Side-chain swaps in a nanobody against a Vibrio SMI1/KNR4 family protein

The target was an SMI1/KNR4 family protein from Vibrio.

Target sequence, possibly a single domain: MNKLLKLIAENQADTLPATEERITQAESDLGITFTDEYHSYLKNVGVLSFGFVETYGLGVPDTSFLNIVNALSEFRAINNFPLSMVPIADIGDGHYYMYDNRTQNIVVVSLPGIGIKIICSDLEAFLIDLTFN

Starting nanobody, numbered sequentially rather than by an antibody scheme: EVQLQESGGGLVQAGGSLRLSCAASGRSIINYVMGWFRQAPGKEREFVAEIGGARDRTYYADSVKGRFTISRDNAKNTVYLQMNSLKPEDTAVYYCAARRRLSDEYEYWGQGTQVTVSS

Predicted complex (target, then binder):
């Protein structure tokens, strides 16, 4: 996350990094083993807010719409929603960027029909492009 | 370093309408939550409305829901409060304020504009 963190500082973007305890609790609550890449995002960034971008994550209050445990309780109510998926950002009109902890892919998920399109597999590069390009 | 300047206050009869503006300078308001607060004589400053986030989420105090509308124009760096169906209890000095999206504390404040609602 070093390149992303540099750009966050340079642009004065907002973040709320999560504690290890909250990350471990979220893994338990969601039944997901986070990848090292996604864990690093949660620990070093947590959530990212800049311009038209607000990301999902941890570090925010449990009641926040950006909290992944809170948000996934709603997504998982949709039949056949993949349990390894966590949201990254709301695109609008039922489309979301999501991270798949099983495959390490970043995808677009189209709801409610659960259409999935793979975008890339580098979370740091994706977040840089989404937020600062 | 965000400077805020309110305008559009005045005297209006009950049932009438006013539109307040808040011109911001120094920084772009896109990265802030912008809010309106008011303070009546002898009372504590109270929250009225706020707008912010990537999708311009709005929140209102119960006392103004359905009557007041907050909006913003990021290109003009300006926030608006449309006040309809005004009541004498809406009489107050109205303040524009700004906070960072992930903070719950408003950091920057305008000087205020007087709104007086006569019966």

All structures and binding effects described here, however plausible, were computed rather than measured.

Candidate 1 made the swaps I30R and R101M in the starting nanobody, the initial template. The predicted verdict was greatly reduced binding. In CDR1, I30 had rested against target G51 and F52, while R101 in CDR3 had hydrogen-bonded to target S49 and the backbone of G51 and V53. The variant could not be placed reliably. Either a charge on a nonpolar patch or the loss of a hydrogen-bond donor could have been responsible.

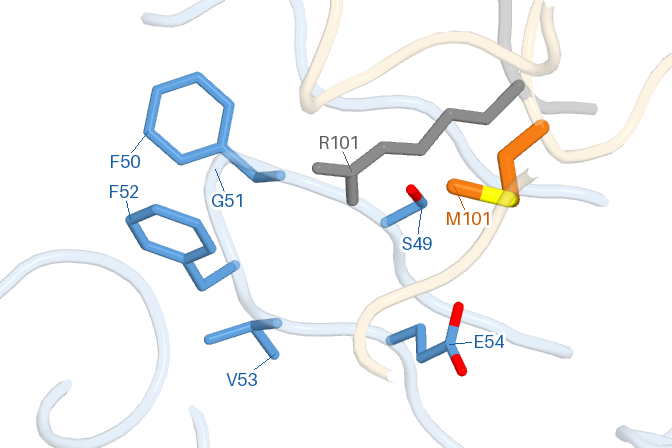
R101M beside target S49 through E54, with the old side chain in gray, the new one in orange and target residues in blue. The close-ups each come from a single predicted structure, whose polar contacts are dashed; the discussion ignores those that don't recur across predictions.

Candidate 2 paired R100G with E105T in CDR3. Next to the template, it was predicted to bind worse. R100 had lain against target D14 and formed a salt bridge with it, whereas binder E105 had no lasting contact. No dependable pose emerged. The missing salt bridge seemed the likelier cause, though the swaps were not separated.

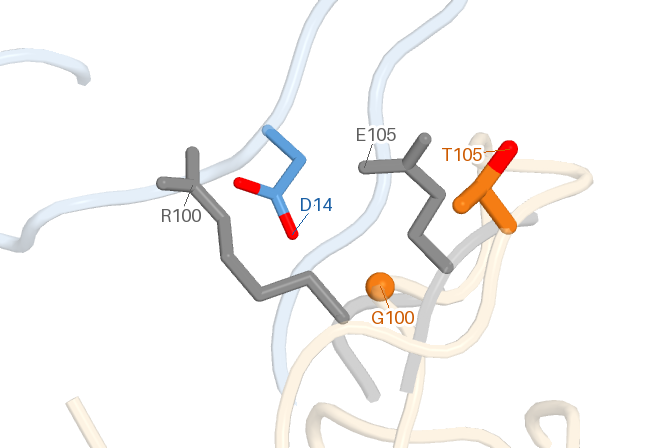
R100G and E105T, shown with target D14.

Candidate 3 carried A54H in CDR2. Its computed effect on binding was negative. The alanine had fitted against target F52, V53 and E54, with a hydrogen bond from its backbone to E54. The histidine variant's placement was uncertain, but a ring may have been too bulky for that close fit.

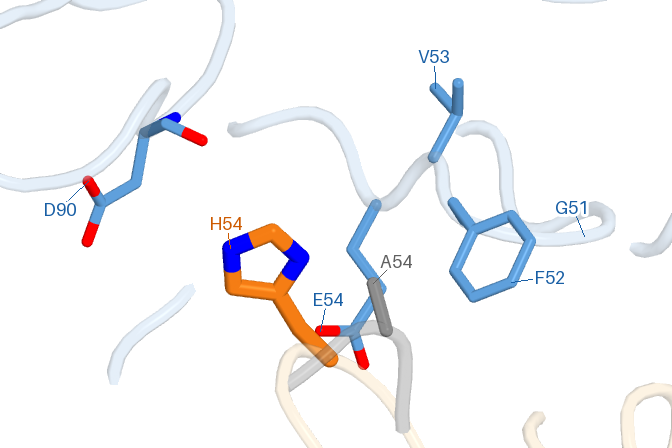
A54H laid onto the earlier design's pose, with target G51, F52, V53, E54 and D90.

Candidate 4 combined R27I and G53S, and was predicted to hold the target far more loosely. R27 in CDR1 had hydrogen-bonded to target Q12, and G53 in CDR2 had only grazed target E54. No clear binding mode was found. Isoleucine's side chain cannot donate a hydrogen bond, and serine allows fewer backbone shapes than glycine, so either swap might have hurt.

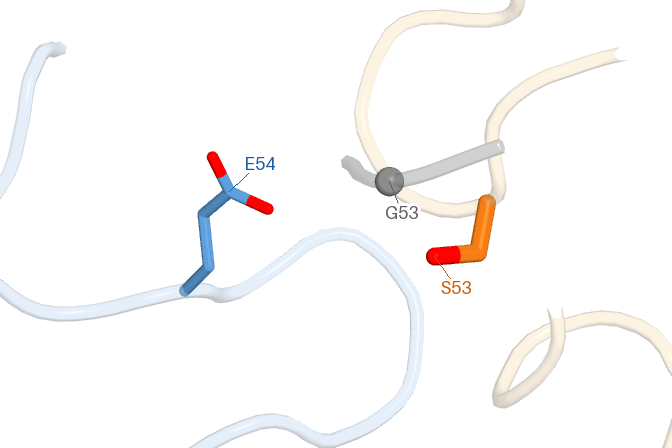
G53S, shown with target E54.

Candidate 5 tried I30Y alone. The modelled verdict was much weaker binding. The isoleucine's packing against target G51 and F52 gave way to no trustworthy arrangement. Tyrosine, like the earlier arginine, is longer and more polar, which suggested that this spot suited a compact hydrophobic group.

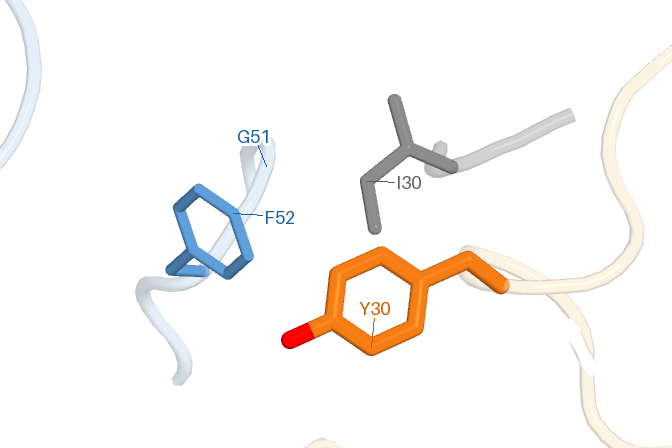
I30Y beside target G51 and F52.

Candidate 6 carried L102V in CDR3. Compared with the template, it was expected to bind far worse. The leucine had nestled among target D14, T15, L16, V47 and S49, and the variant had no convincing pose. Valine is also hydrophobic, but it is shorter and branches nearer the backbone, so it probably could not fill the same space.

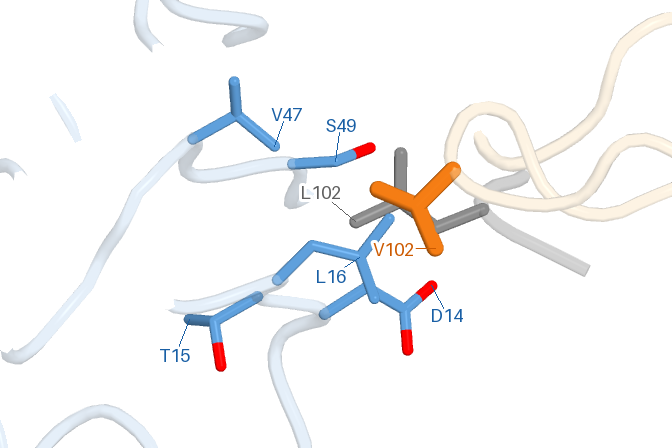
L102V among target D14, T15, L16, V47 and S49.

Candidate 7 made the swap R55K in CDR2. The predicted effect on binding was roughly neutral. Lysine lay against target D90 as arginine had, consistent with either long, positive side chain suiting that acidic neighbour. The starting nanobody remained the template.

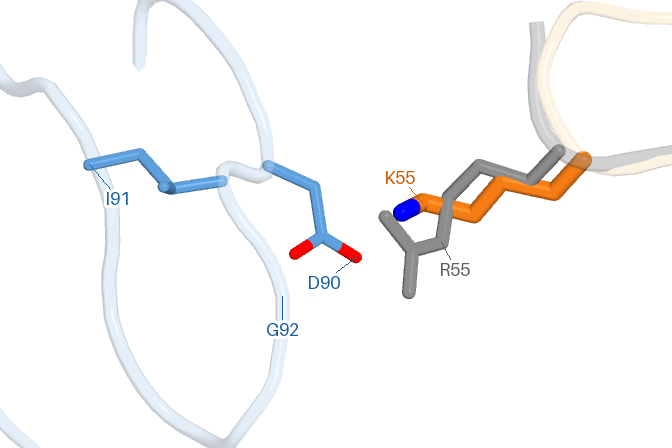
R55K beside target D90, I91 and G92.

Candidate 8 combined N31H with R55K, and was predicted to bind more tightly. In CDR1, H31 preserved the asparagine's hydrogen bond to the backbone of target G51 and added packing against target F50. K55 still touched target D90, and binder R27 gained hydrogen bonds to the backbone of target N11 and Q12. Since R55K alone had been neutral, the gain probably came from histidine, which offers a flat ring as well as a polar nitrogen. Both swaps entered the template.

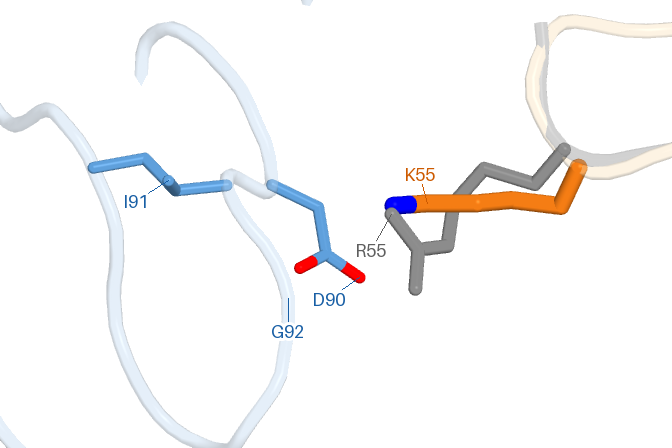
The R55K swap of this pair, with target D90, I91 and G92.

Candidate 9 introduced R100L. The computed verdict was sharply reduced binding. Besides packing and forming a salt bridge with target D14, R100 in this template had hydrogen-bonded to the backbone of target Q12. The leucine variant could not be positioned with confidence. Together with the earlier glycine result, this suggested a need for charge or hydrogen bonding that nonpolar bulk could not meet.

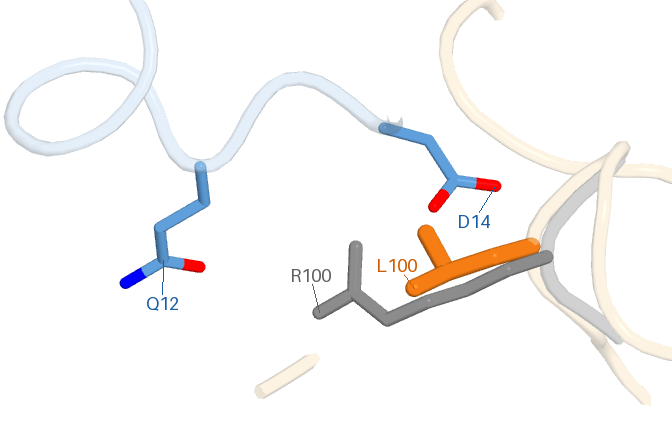
R100L beside target Q12 and D14.

Candidate 10 paired A54V with R57S in CDR2. Against the template, it was predicted to bind worse. Valine still touched target E54 but lacked the alanine's backbone hydrogen bond to it and its contact with target F52. R57 had formed a salt bridge with target E54 and leaned on target F65, whereas serine made no persistent contact. Both positions lost interactions, so neither swap could take the blame alone.

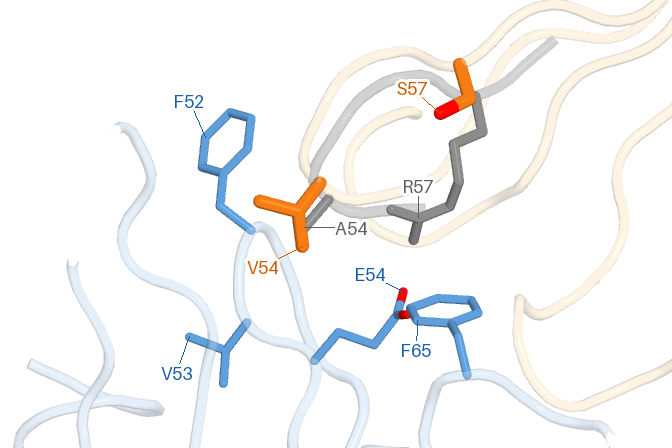
A54V and R57S, with target F52, V53, E54 and F65.

Candidate 11 combined H31N and R57E. The modelled effect on binding was strongly negative. No reliable complex resulted. The reversion removed the ring that had met target F50, and glutamate put a negative charge where R57 had paired with target E54. The reversion alone amounted to candidate 7, which had trailed this template less severely, so charge repulsion probably added to the loss.

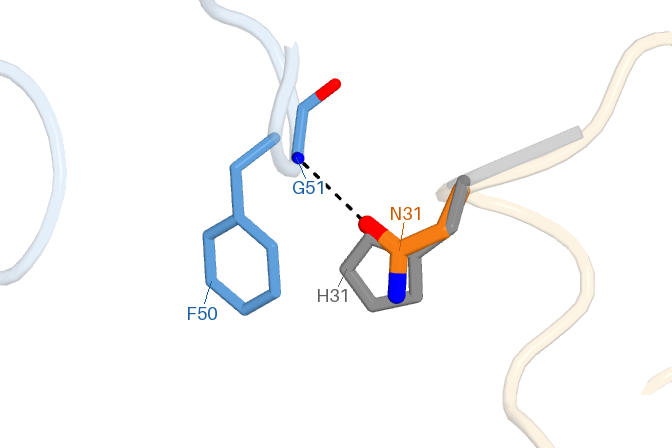
H31N beside target F50 and G51.

Candidate 12 carried R57I alone, and was expected to bind much more loosely. The arginine had engaged target E54 and F65, and the variant's position was unresolved. Losing the salt bridge was a plausible cause, although it did not explain why the serine-containing candidate 10 had suffered less.

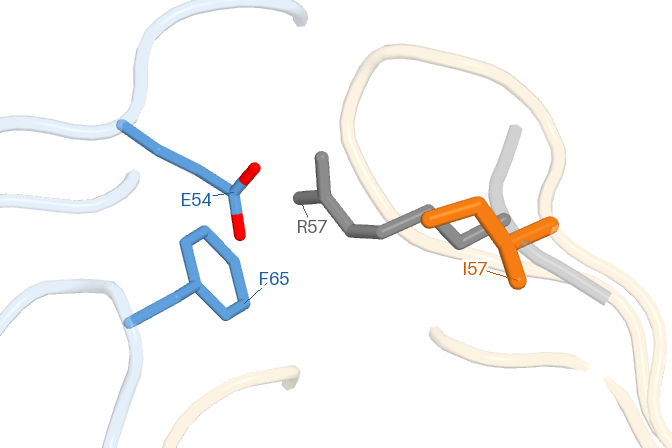
R57I beside target E54 and F65.

Candidate 13 tried A54G. The predicted verdict was reduced binding. Glycine kept the backbone hydrogen bond to target E54 but lost the packing against target F52 and E54. In this template, alanine's methyl group appeared to fill a small space usefully.

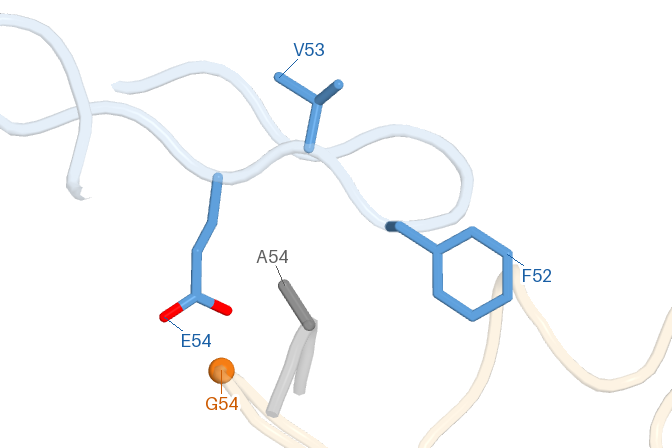
A54G beside target F52, V53 and E54.

Candidate 14 made the swap R101K. Next to the template, it was computed to bind better. Lysine retained the hydrogen bond to the backbone of target G51 but dropped those to target S49 and V53. Elsewhere, binder H31 gained packing against target G51, and binder A54 and K55 met target F65, while A54 gave up its contacts with target F52 and E54, hydrogen bond included. The slimmer side chain may have let the loops settle differently, though the contacts alone did not explain the gain. This became the template.

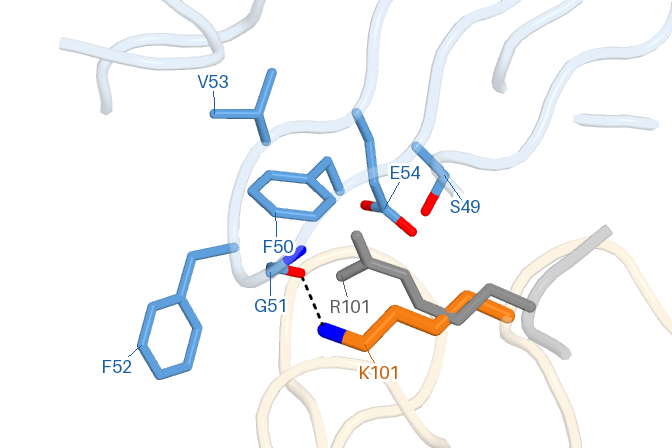
R101K beside target S49 through E54.

Candidate 15 carried A54H. Its predicted effect on binding was positive. Where alanine had touched only target F65, histidine kept that contact and both packed against and hydrogen-bonded to target E54. Binder K55 left target F65 and formed a salt bridge with target D90. The same swap had hurt in candidate 3, so the shift accompanying R101K had plausibly made room for the ring. A54H joined the template.

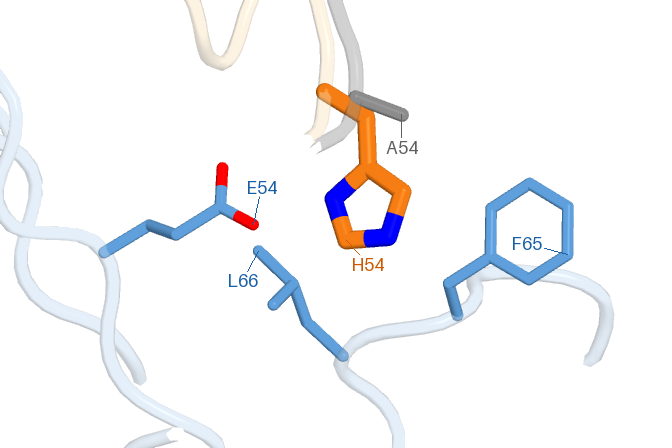
A54H beside target E54, F65 and L66.

Candidate 16 introduced D56S in CDR2, and was predicted to hold the target more loosely. The aspartate had rested against target F52. Serine found no stable partner, and binder H54 stopped packing against target E54. The larger aspartate may have both supplied contact surface and supported the loop's shape.

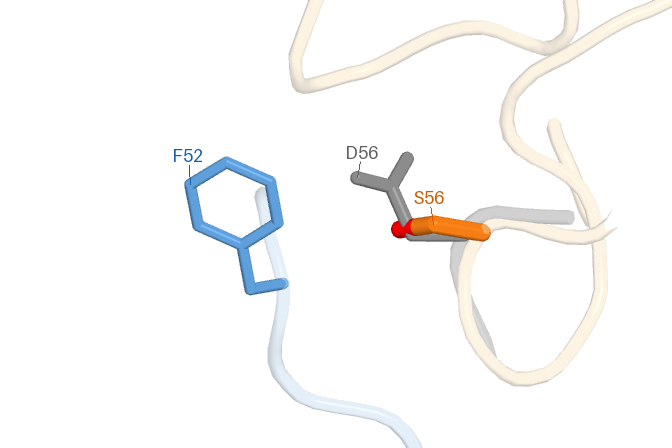
D56S beside target F52.

Candidate 17 tried E107S in CDR3. The computed verdict was essentially unchanged binding. Neither residue engaged the target consistently, which probably explained the indifference. The swap was not kept.

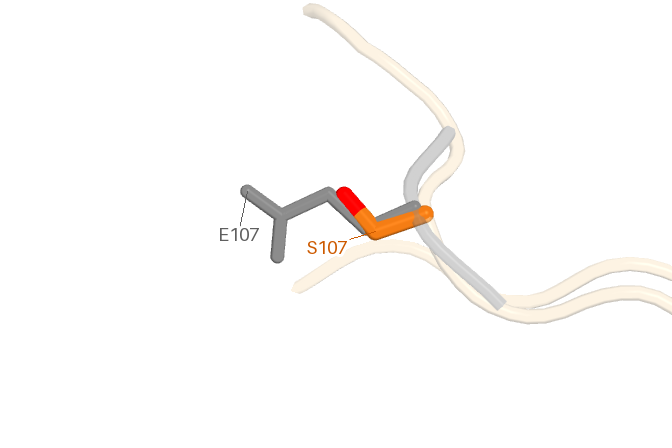
E107S, with no target residue close enough to be drawn.

The best design overall was candidate 15, carrying N31H, A54H, R55K and R101K. It was predicted to bind far better than the starting nanobody, with a confidently modelled interface.

Final sequence: EVQLQESGGGLVQAGGSLRLSCAASGRSIIHYVMGWFRQAPGKEREFVAEIGGHKDRTYYADSVKGRFTISRDNAKNTVYLQMNSLKPEDTAVYYCAARRKLSDEYEYWGQGTQVTVSS

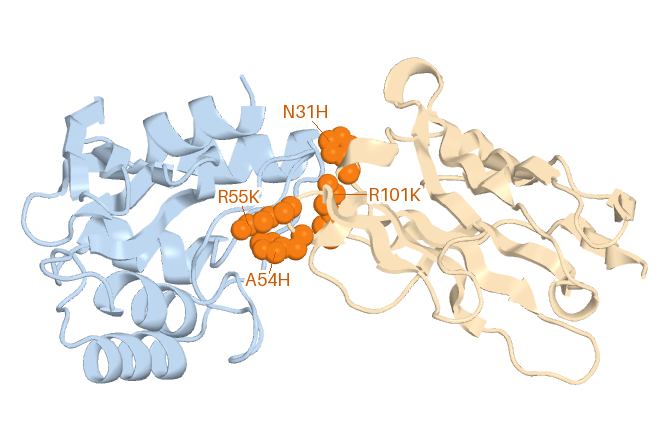
The whole final complex, with the target in pale blue, the binder in pale orange and the side chains that differ from the start as orange spheres.

The predictions favored a binder that gripped target F50, G51 and F52 through both packing and hydrogen bonds to the backbone. On the binder, that meant a compact hydrophobic I30, a hydrogen-bonding ring at H31, aspartate at 56, and lysine in preference to arginine at 101. Leucine at 102 covered the patch around target L16 and V47, while arginine at 100 lay against target D14, although its salt bridge was absent from the final model. Binder R27 donated hydrogen bonds to the backbone of target N11 and Q12. Acidic target D90 suited a positive residue at binder 55, and target E54 and F65 suited histidine at binder 54, but only once the other retained swaps were present.

The predictions disfavored a large polar group at binder 30, shorter side chains at 56 or 102, glycine at 54, and the removal of arginine from 100. Replacing binder R57 also fared poorly in every candidate that did so, though it was not among the final contacts. Chemical similarity was an unreliable guide, since L102V, R55K and R101K each had a different outcome, and a swap rejected on one template could be favored after the surrounding contacts had shifted.